# Shaping a minibinder against an ArsR family regulator

The binder covers a mixed surface on its target, a bacterial ArsR family transcriptional regulator: a leucine-rich patch, the strands and loop beside it, and a helix bearing both charged and nonpolar side chains. The binder has 73 residues in three helices, with the second supplying most of the starting interface. All structures and binding effects described here are computed, and none comes from a laboratory measurement.

Target sequence: MRTNAAEILLHPQRLAILRALTQSELTTKQLAERLSDIPQATLYRHVALMHDAGIISVVSERKVRGTQERTYCLGPAALLTQEAFREATPEDHYRYFTTYVAGLLDQYGAYTRRPHLDLEADGVGYRDHVLNLTDGELRELLAEIRGAIAARADNAPAPGRTPRLLSTITMPIDHPTGDTK

Starting binder sequence: SLEEKLKEVKELEEEAERLIKELEKRGSSIPFVEYAFDQLMILKRIARKGRSEPDNLIKALKGYIEALKEKLQ

The two are predicted to dock like this:
């Protein structure tokens, strides 16, 4: 009774909106730009439905040229929908990850279009590491990463500070054949 | 007052941090703990920008804390 969040998120376009907001808070304009394959009127209806259900929340409003511009984030009902992701098929999980990667591609594309690129000076990089971890060791590593992020989360914008995207991706990978001993 | 509301925001952030740690200690799933942490970081970033009305942040944080508490049940 308290929520229809799982049913609301069975719609692919609404799930795409949710995934976009997992990465950051976004205005409706930013959502429309990121999800340009969704007709604008349809997007507004999805946002209204998800907001009414508590899946997304308004965290700020401001007037832009006489209209209100709302910024959205994940709402409290979004945490409760995590169980719906457990019911997702392997194909659904692949689709969710594709949406996440598209977001990364958008961010990197925006970086490469800046007028003055210096990847080394800008601290730009992407690397993979293969680590042999137990479940407990993985949990500890992820907790260390969260701690490092939390230690810097209170930094306010200031001269000399640049907003930086830090993304983490973890998954098990296949064993090479014949390496299991 | 504004000062009192901003103090309330900080207190709610600290409460959320404690609840996430408790969820981890009780063995809540890695994806849920990570998701909860990410959401808190988004809310903290919004607070640091100074653009948000404190009442909106307080409402969002209270709803978020309620969801975390329900998961501890």
């Amino acid at each position: 009774m308290r929520t229809n969040a799982a049913e609301i998120l069975l719609h692919p376009q609404r799930l795409a909106i949710l995934r976009a907001l997992t990465q950051s808070e976004l205005t409706t304009k930013q959502l429309a730009e990121r999800l340009s394959d969704i007709p604008q009127a349809t997007l507004y209806r999805h946002v209204a439905l998800m907001h009414d259900a508590g899946i997304i929340s308004v965290v700020s409003e401001r007037k832009v040229r006489g209209t209100q511009e709302r910024t959205y984030c994940l709402g409290p009902a979004a945490l409760l929908t995590q169980e719906a992701f457990r019911e997702a098929t392997p194909e659904d999980h692949y689709r969710y990850f594709t949406t996440y990667v598209a977001g990364l591609l958008d961010q990197y594309g925006a970086y490469t279009r800046r007028p003055h690129l210096d990847l080394e000076a800008d601290g730009v990089g992407y690397r993979d590491h293969v680590l042999n971890l137990t479940d407990g060791e993985l949990r500890e590593l992820l907790a260390e990463i969260r701690g490092a992020i939390a230690a810097r989360a209170d930094n306010a914008p200031a001269p000399g500070r640049t907003p930086r995207l830090l993304s983490t991706i973890t998954m098990p990978i296949d064993h090479p054949t014949g390496d299991t001993k | 007052s504004l000062e009192e509301k901003l103090k309330e925001v900080k207190e709610l952030e600290e409460e959320a941090e404690r609840l996430i740690k408790e969820l981890e200690k009780r063995g809540s799933s890695i994806p849920f703990v990570e998701y909860a942490f990410d959401q808190l970081m988004i809310l903290k970033r919004i607070a640091r920008k100074g653009r948000s009305e404190p009442d909106n942040l307080i409402k969002a944080l209270k709803g978020y804390i309620e969801a975390l508490k329900e998961k501890l049940q």

Every swap is in the binder. Each variant is made from, and compared with, the baseline, meaning the best design so far.

## The arginine-bearing helix and the leucine patch

Would F37->Y likely compromise the binder's hold on the target?

Result: Yes, the predicted hold weakens. F37, on the binder's second helix, lies against target R146, I149 and A150, whereas the tyrosine variant cannot be placed reliably. The added hydroxyl may be a poor match for this largely nonpolar spot. F37 stays.

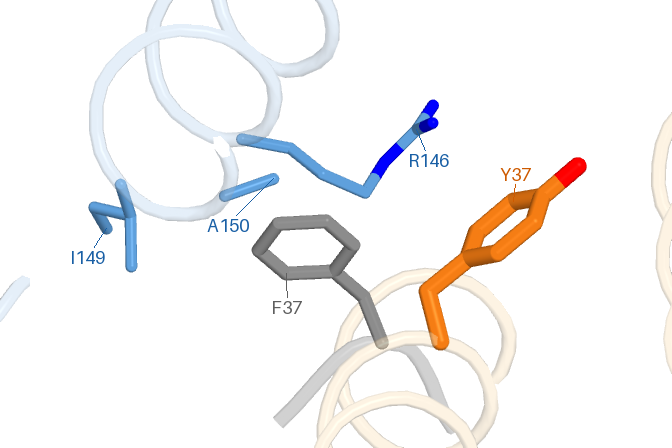
F37->Y beside target R146, I149 and A150, with the old side chain gray, the new one orange and the target's residues blue. The close-ups each come from a single predicted structure, whose polar contacts are dashed; the text goes by what most predictions agree on, which may be fewer bonds.

What does A36->L do to affinity for the target?

Result: It lowers predicted affinity sharply. Binder A36 only grazes target L79, and with leucine there is no convincing bound arrangement. A light contact need not mean spare room: the larger side chain probably crowds its surroundings. Alanine is kept.

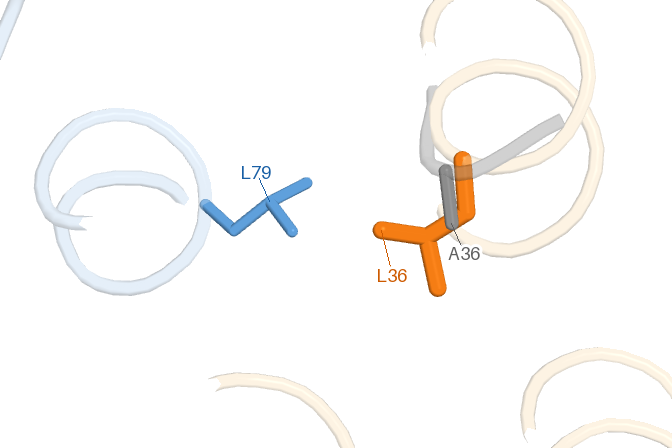
A36->L near target L79, with the variant laid onto the earlier design's pose.

I need a binder at least as good as the baseline. Does the E24->Q variant clear that bar?

Result: No, it is predicted to fall far short. E24, on the binder's first helix, forms a salt bridge with target R146, and the variant has no dependable modelled position. Glutamine keeps roughly the shape of glutamate but lacks its charge, which suggests that the charge is what matters. E24 stays.

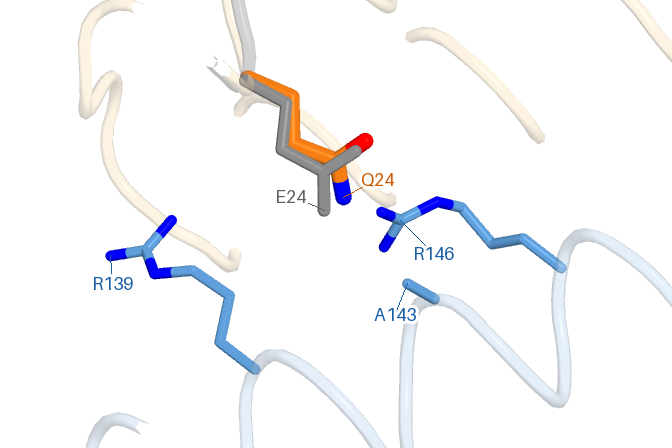
E24->Q near target R139, A143 and R146, with the variant laid onto the earlier design's pose.

## Around the strands and the neighboring loop

Would R51->L likely loosen the binder's grip?

Result: Unlikely; the predicted grip stays about the same. Binder R51, in a loop, sits near the like charge of target R62. Leucine removes that pairing but only brushes target V59 and S60. Contacts elsewhere come and go, and the repulsion appears to cost little. The baseline keeps R51.

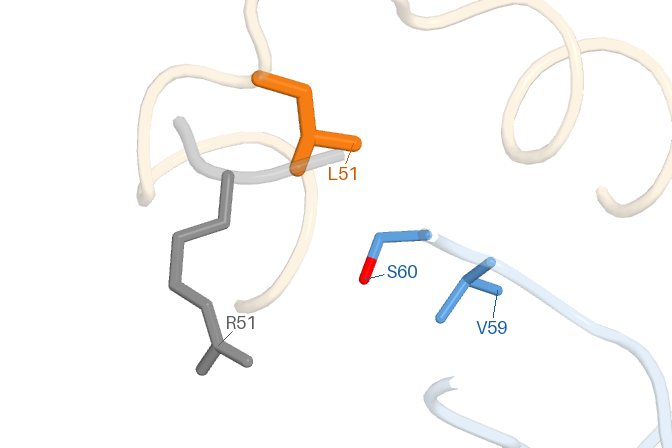
R51->L beside target V59 and S60, with the old binder laid onto the new pose.

What do I30->T, I46->M and K49->R together do to affinity?

Result: They lower predicted affinity. Binder I30 rests against target R139, while threonine only skims R139 and L142. Methionine at 46 trades target E25 and V59 for C73, and arginine at 49 preserves the salt bridge to target E25. Among other shifts, binder Q39 loses its hydrogen bond to the backbone of target L74. No single swap can be blamed, and none is kept.

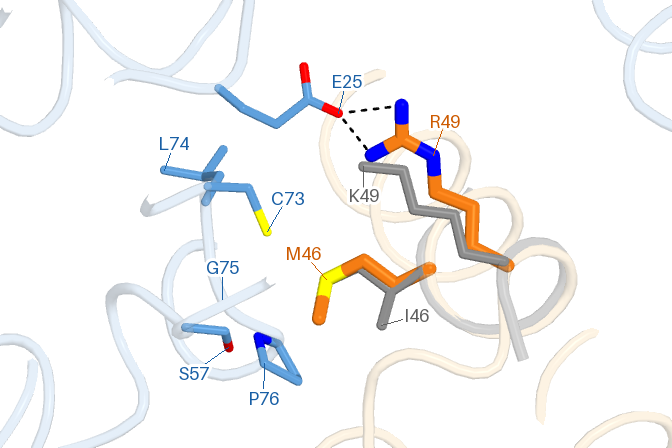
I46->M and K49->R near target E25, S57, C73 and L74, with the old binder laid onto the new pose.

Does the I42->Q variant at least match the baseline?

Result: Yes, and it is predicted to surpass it. I42, on the binder's second helix, lies against target Q23 and S24. Glutamine instead hydrogen-bonds to the backbone of target L21 and L74 and touches C73. Its amide probably satisfies backbone groups to which isoleucine can offer no partner. Q42 enters the baseline.

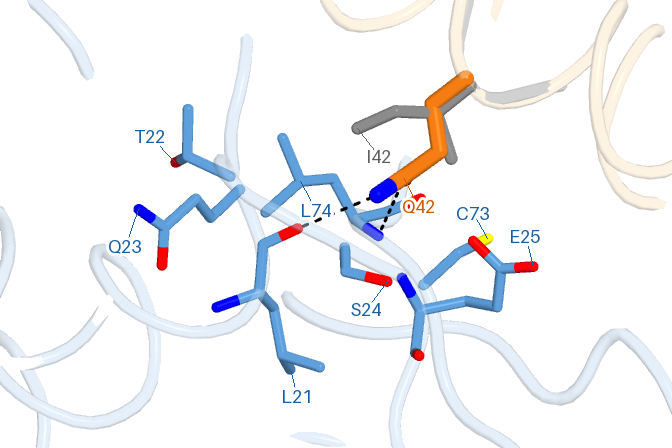
I42->Q among target L21, Q23, S24, C73 and L74.

Would I30->D, Q42->F and G63->Y likely compromise the hold?

Result: Yes, the predicted hold is much weaker. In the baseline, binder I30 meets target L138 and R139, binder Q42 makes its backbone hydrogen bonds, and binder G63 just reaches target P76. The variant has no reliable placement. Phenylalanine cannot make the amide's bonds, but the new charge at 30 or bulk at 63 could also be responsible. All three swaps are dropped.

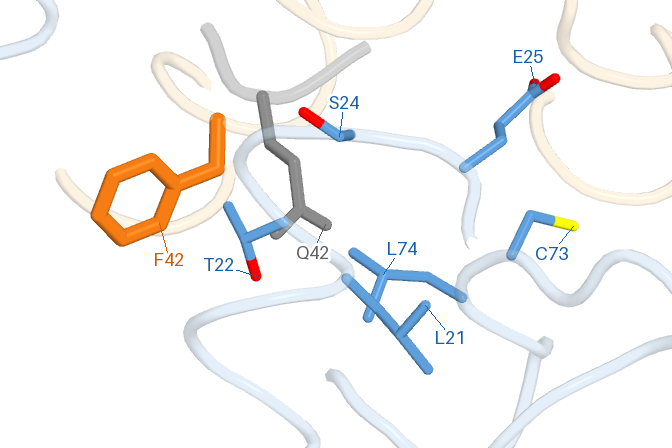
Q42->F among target L21, T22, C73 and L74.

What does S52->G do to affinity?

Result: It leaves predicted affinity about unchanged. Binder S52, in the loop, hydrogen-bonds to the backbone of target V59, while glycine only grazes V59 and S60. New contacts may compensate: binder R51 pairs with target E25, and the backbone of binder E53 bonds to that of target V59. The baseline keeps serine.

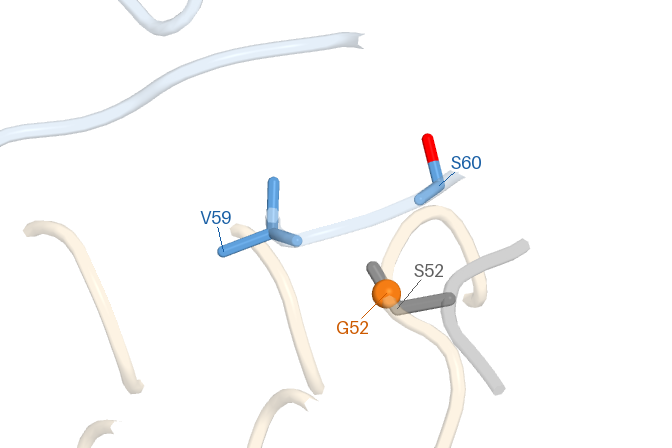
S52->G beside target V59 and S60.

## Along the binder's central helix and the loop after it

Does a variant with E34->K, I46->M and Y64->L clear the bar set by the baseline?

Result: No, it falls far below it in the prediction. Binder E34 forms a salt bridge with target R146, binder I46 contacts target E25, V59 and C73, and binder Y64 leans on target L79. No trustworthy complex emerges for the variant. Lysine facing an arginine is a plausible cause, though that swap is not tested alone. The baseline stands.

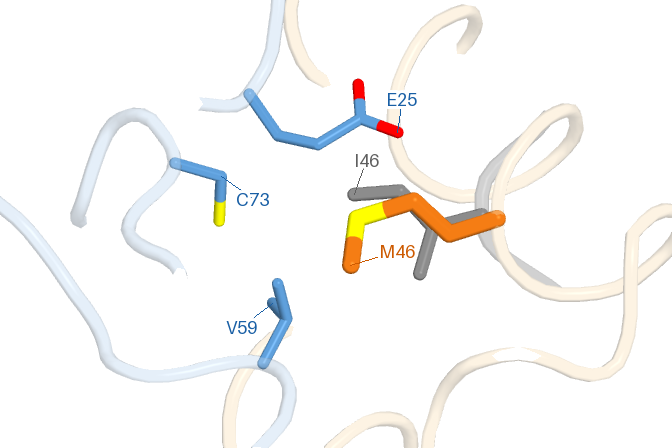
I46->M near target E25, V59 and C73, with the variant laid onto the earlier design's pose.

Would S52->I likely weaken the hold?

Result: Unlikely; the modelled hold is much the same. Isoleucine replaces serine's hydrogen bond to the backbone of target V59 with a nonpolar contact on that residue. Serine, glycine and isoleucine fare alike, so this loop position seems tolerant. The swap is not carried forward.

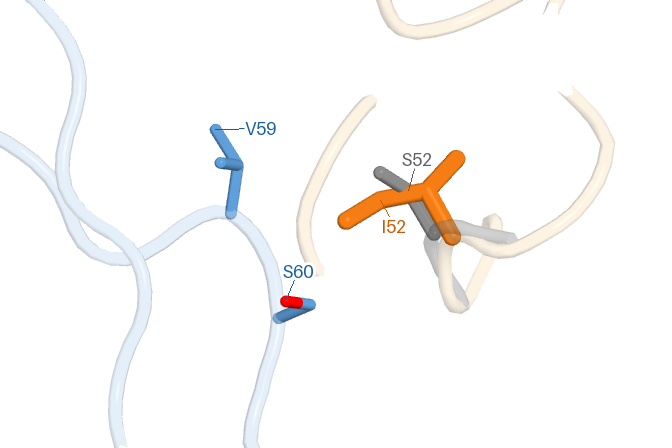
S52->I beside target V59 and S60.

How do V33->E, E34->Y and E53->W affect affinity?

Result: They lower predicted affinity greatly. Binder V33 and E53 make only glancing contact with target R146 and V59, respectively, while binder E34 lies against target L142 and pairs with R146. The variant cannot be positioned with confidence. Losing the acid at 34 may be costly, and a new one at 33 does not rescue this combination. None of the swaps is kept.

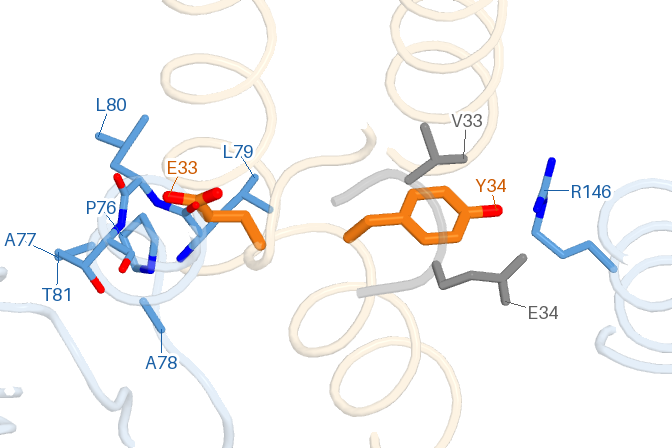
E34->Y and V33->E with target P76 through T81 and R146, the variant laid onto the earlier design's pose.

## The leucine patch and the surfaces flanking it

I need to match the baseline or beat it. Does the variant with N56->Y, L68->F and E70->N qualify?

Result: Yes, it is predicted to match it. All three swaps sit on the binder's third helix. Tyrosine at 56 extends a contact with target V59 across V58 to E61 and hydrogen-bonds to E61. Phenylalanine at 68 still meets target L79, while asparagine at 70 gives up a salt bridge with target R2 and contact with L80. Gains and losses may cancel, and the baseline is unchanged.

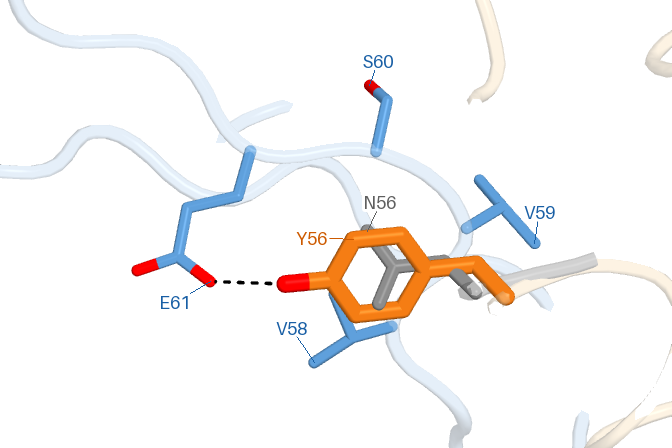
N56->Y alongside target V58, V59, S60 and E61.

Would Y35->W likely compromise the binder's grip?

Result: Unlikely; the grip is expected to stay about the same. Y35, on the binder's second helix, sits against target L74, L79 and Q82. Tryptophan keeps the last two and exchanges L74 for target L18 and A78. The site seems to accept either large aromatic side chain. Y35 stays.

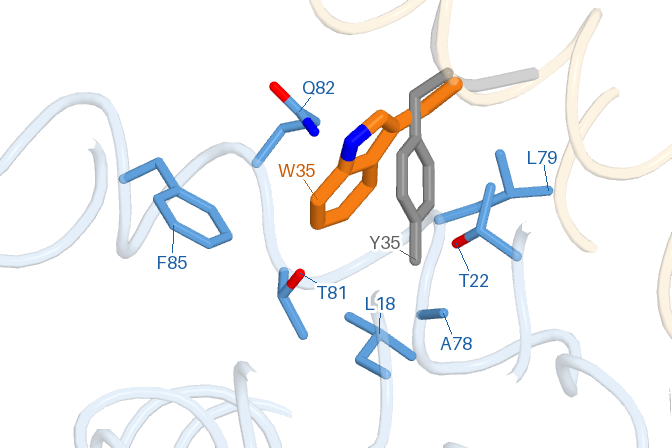
Y35->W among target L18, A78, L79 and Q82.

What does F37->Y do to affinity now that the baseline carries Q42?

Result: It lowers predicted affinity here too. Tyrosine keeps contact with target R146 but loses I149 and A150, consistent with a hydroxyl being unwelcome beside those nonpolar residues. Among other shifts, salt bridges disappear between binder E24 and target R146 and between binder K10 and target D154. Phenylalanine is retained.

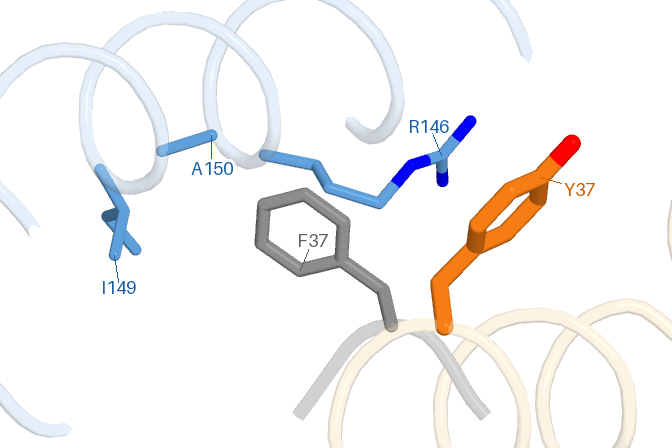
F37->Y beside target R146, I149 and A150.

Is the variant with E34->I, R45->L and E70->H at least as good as the baseline?

Result: No, it is predicted to be far worse. Binder E34, R45 and E70 form salt bridges with target R146, E25 and R2, respectively, and without them no credible bound arrangement appears. An earlier combination tolerates losing E70, so suspicion falls more on 34 and 45, without separating them. The swaps are discarded.

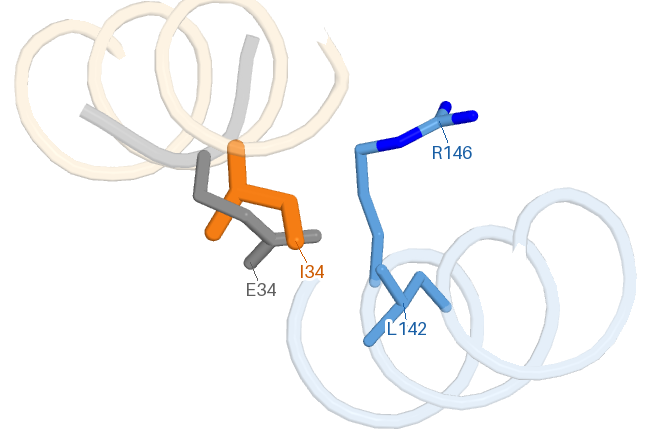
E34->I beside target L142 and R146.

## The binder's third helix and the rim of the interface

Would S52->G, Y64->M and A67->I likely compromise the hold?

Result: Unlikely; the hold is predicted to tighten. Isoleucine at 67 meets target P76, L79 and L80, as alanine does, but may fill the space better. Methionine at 64 only skims target P76 and L79, where tyrosine rests on L79. Glycine at 52 gives up its bond to target V59, while binder R51 engages target E25 and the backbone of S60. Since S52->G alone is neutral, the gain probably involves 64, 67 or the combination. All three swaps enter the baseline.

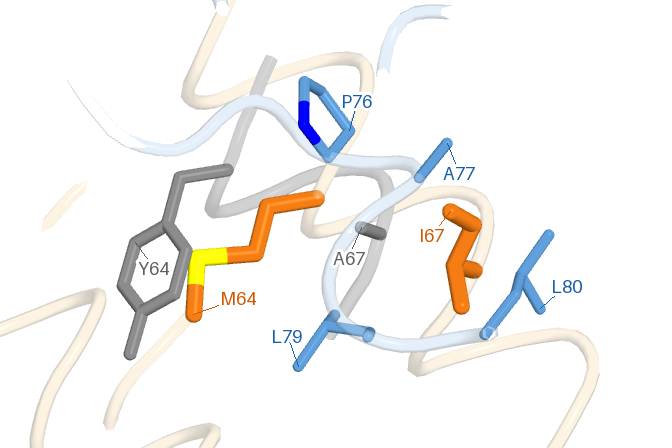
A67->I and Y64->M near target P76, A77, L79 and L80.

What does A60->I do to affinity?

Result: It raises predicted affinity greatly. A60, on the binder's third helix, hardly reaches target P76, whereas isoleucine nestles against both S57 and P76. Binder L57 also settles onto target V59, and binder M64 onto target P76. The branched side chain probably fills a gap, outweighing losses that include the bond from binder Q42 to target L74. I60 joins the baseline.

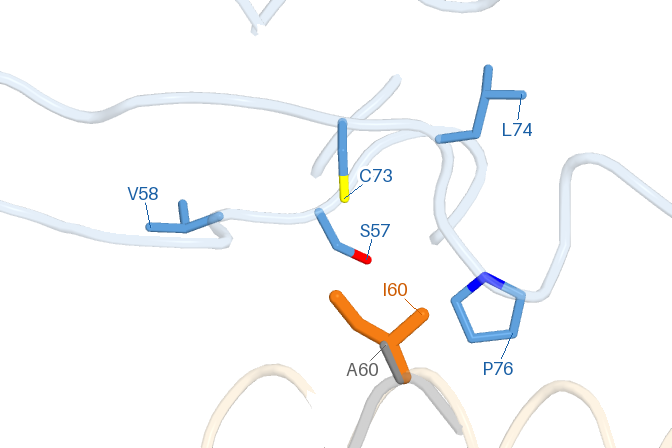
A60->I among target S57, V58, C73, L74 and P76.

Does the I30->Q variant measure up to the baseline?

Result: Yes, the two are about level in predicted binding. I30, at the start of the binder's second helix, touches target L138 and R139, and glutamine keeps only R139. Binder S28 loses its backbone hydrogen bond to target R139, and binder R51 its salt bridge to target E25, apparently at little cost. I30 stays.

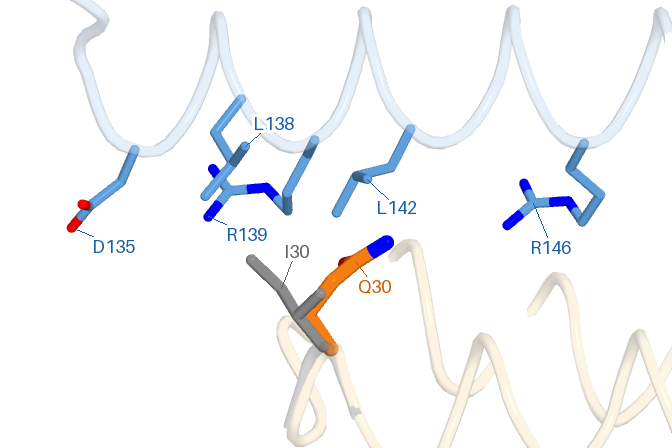
I30->Q near target D135, L138, R139 and L142.

## The interface as a whole

The best design carries I42->Q, S52->G, A60->I, Y64->M and A67->I. It is predicted to bind far better than the starting design, and its interface is modelled with confidence.

Final binder sequence: SLEEKLKEVKELEEEAERLIKELEKRGSSIPFVEYAFDQLMQLKRIARKGRGEPDNLIKILKGMIEILKEKLQ

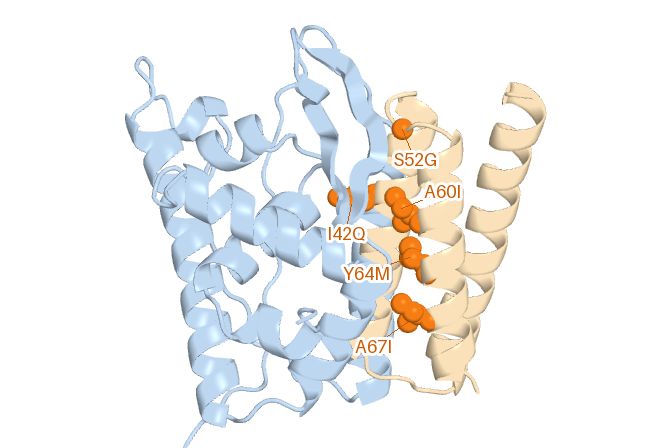
The whole final complex, with the target pale blue, the binder pale orange and the side chains that differ from the start as orange spheres.

What does this target want from a binder?

The predictions favor acids at binder positions 24 and 34, facing target R146, with the direct evidence coming from 24. They favor phenylalanine at 37, a small residue at 36, and glutamine at 42, which in the final complex bonds to the backbone of target L21 and T22. On the third helix they favor nonpolar side chains around target P76 and L79: above all isoleucine at 60, with M64 and I67 supported only as part of a group. Binder R45 and K49 pair with target E25, and binder R48 with target D154, though none is tested alone.

There is more freedom at binder position 35, which takes tyrosine or tryptophan, at 30, which takes isoleucine or glutamine, and at loop positions 51 and 52. The predictions argue against neutralizing E24, enlarging A36 to leucine or adding a hydroxyl to F37, and every tested combination that replaces E34 or Q42 fares far worse.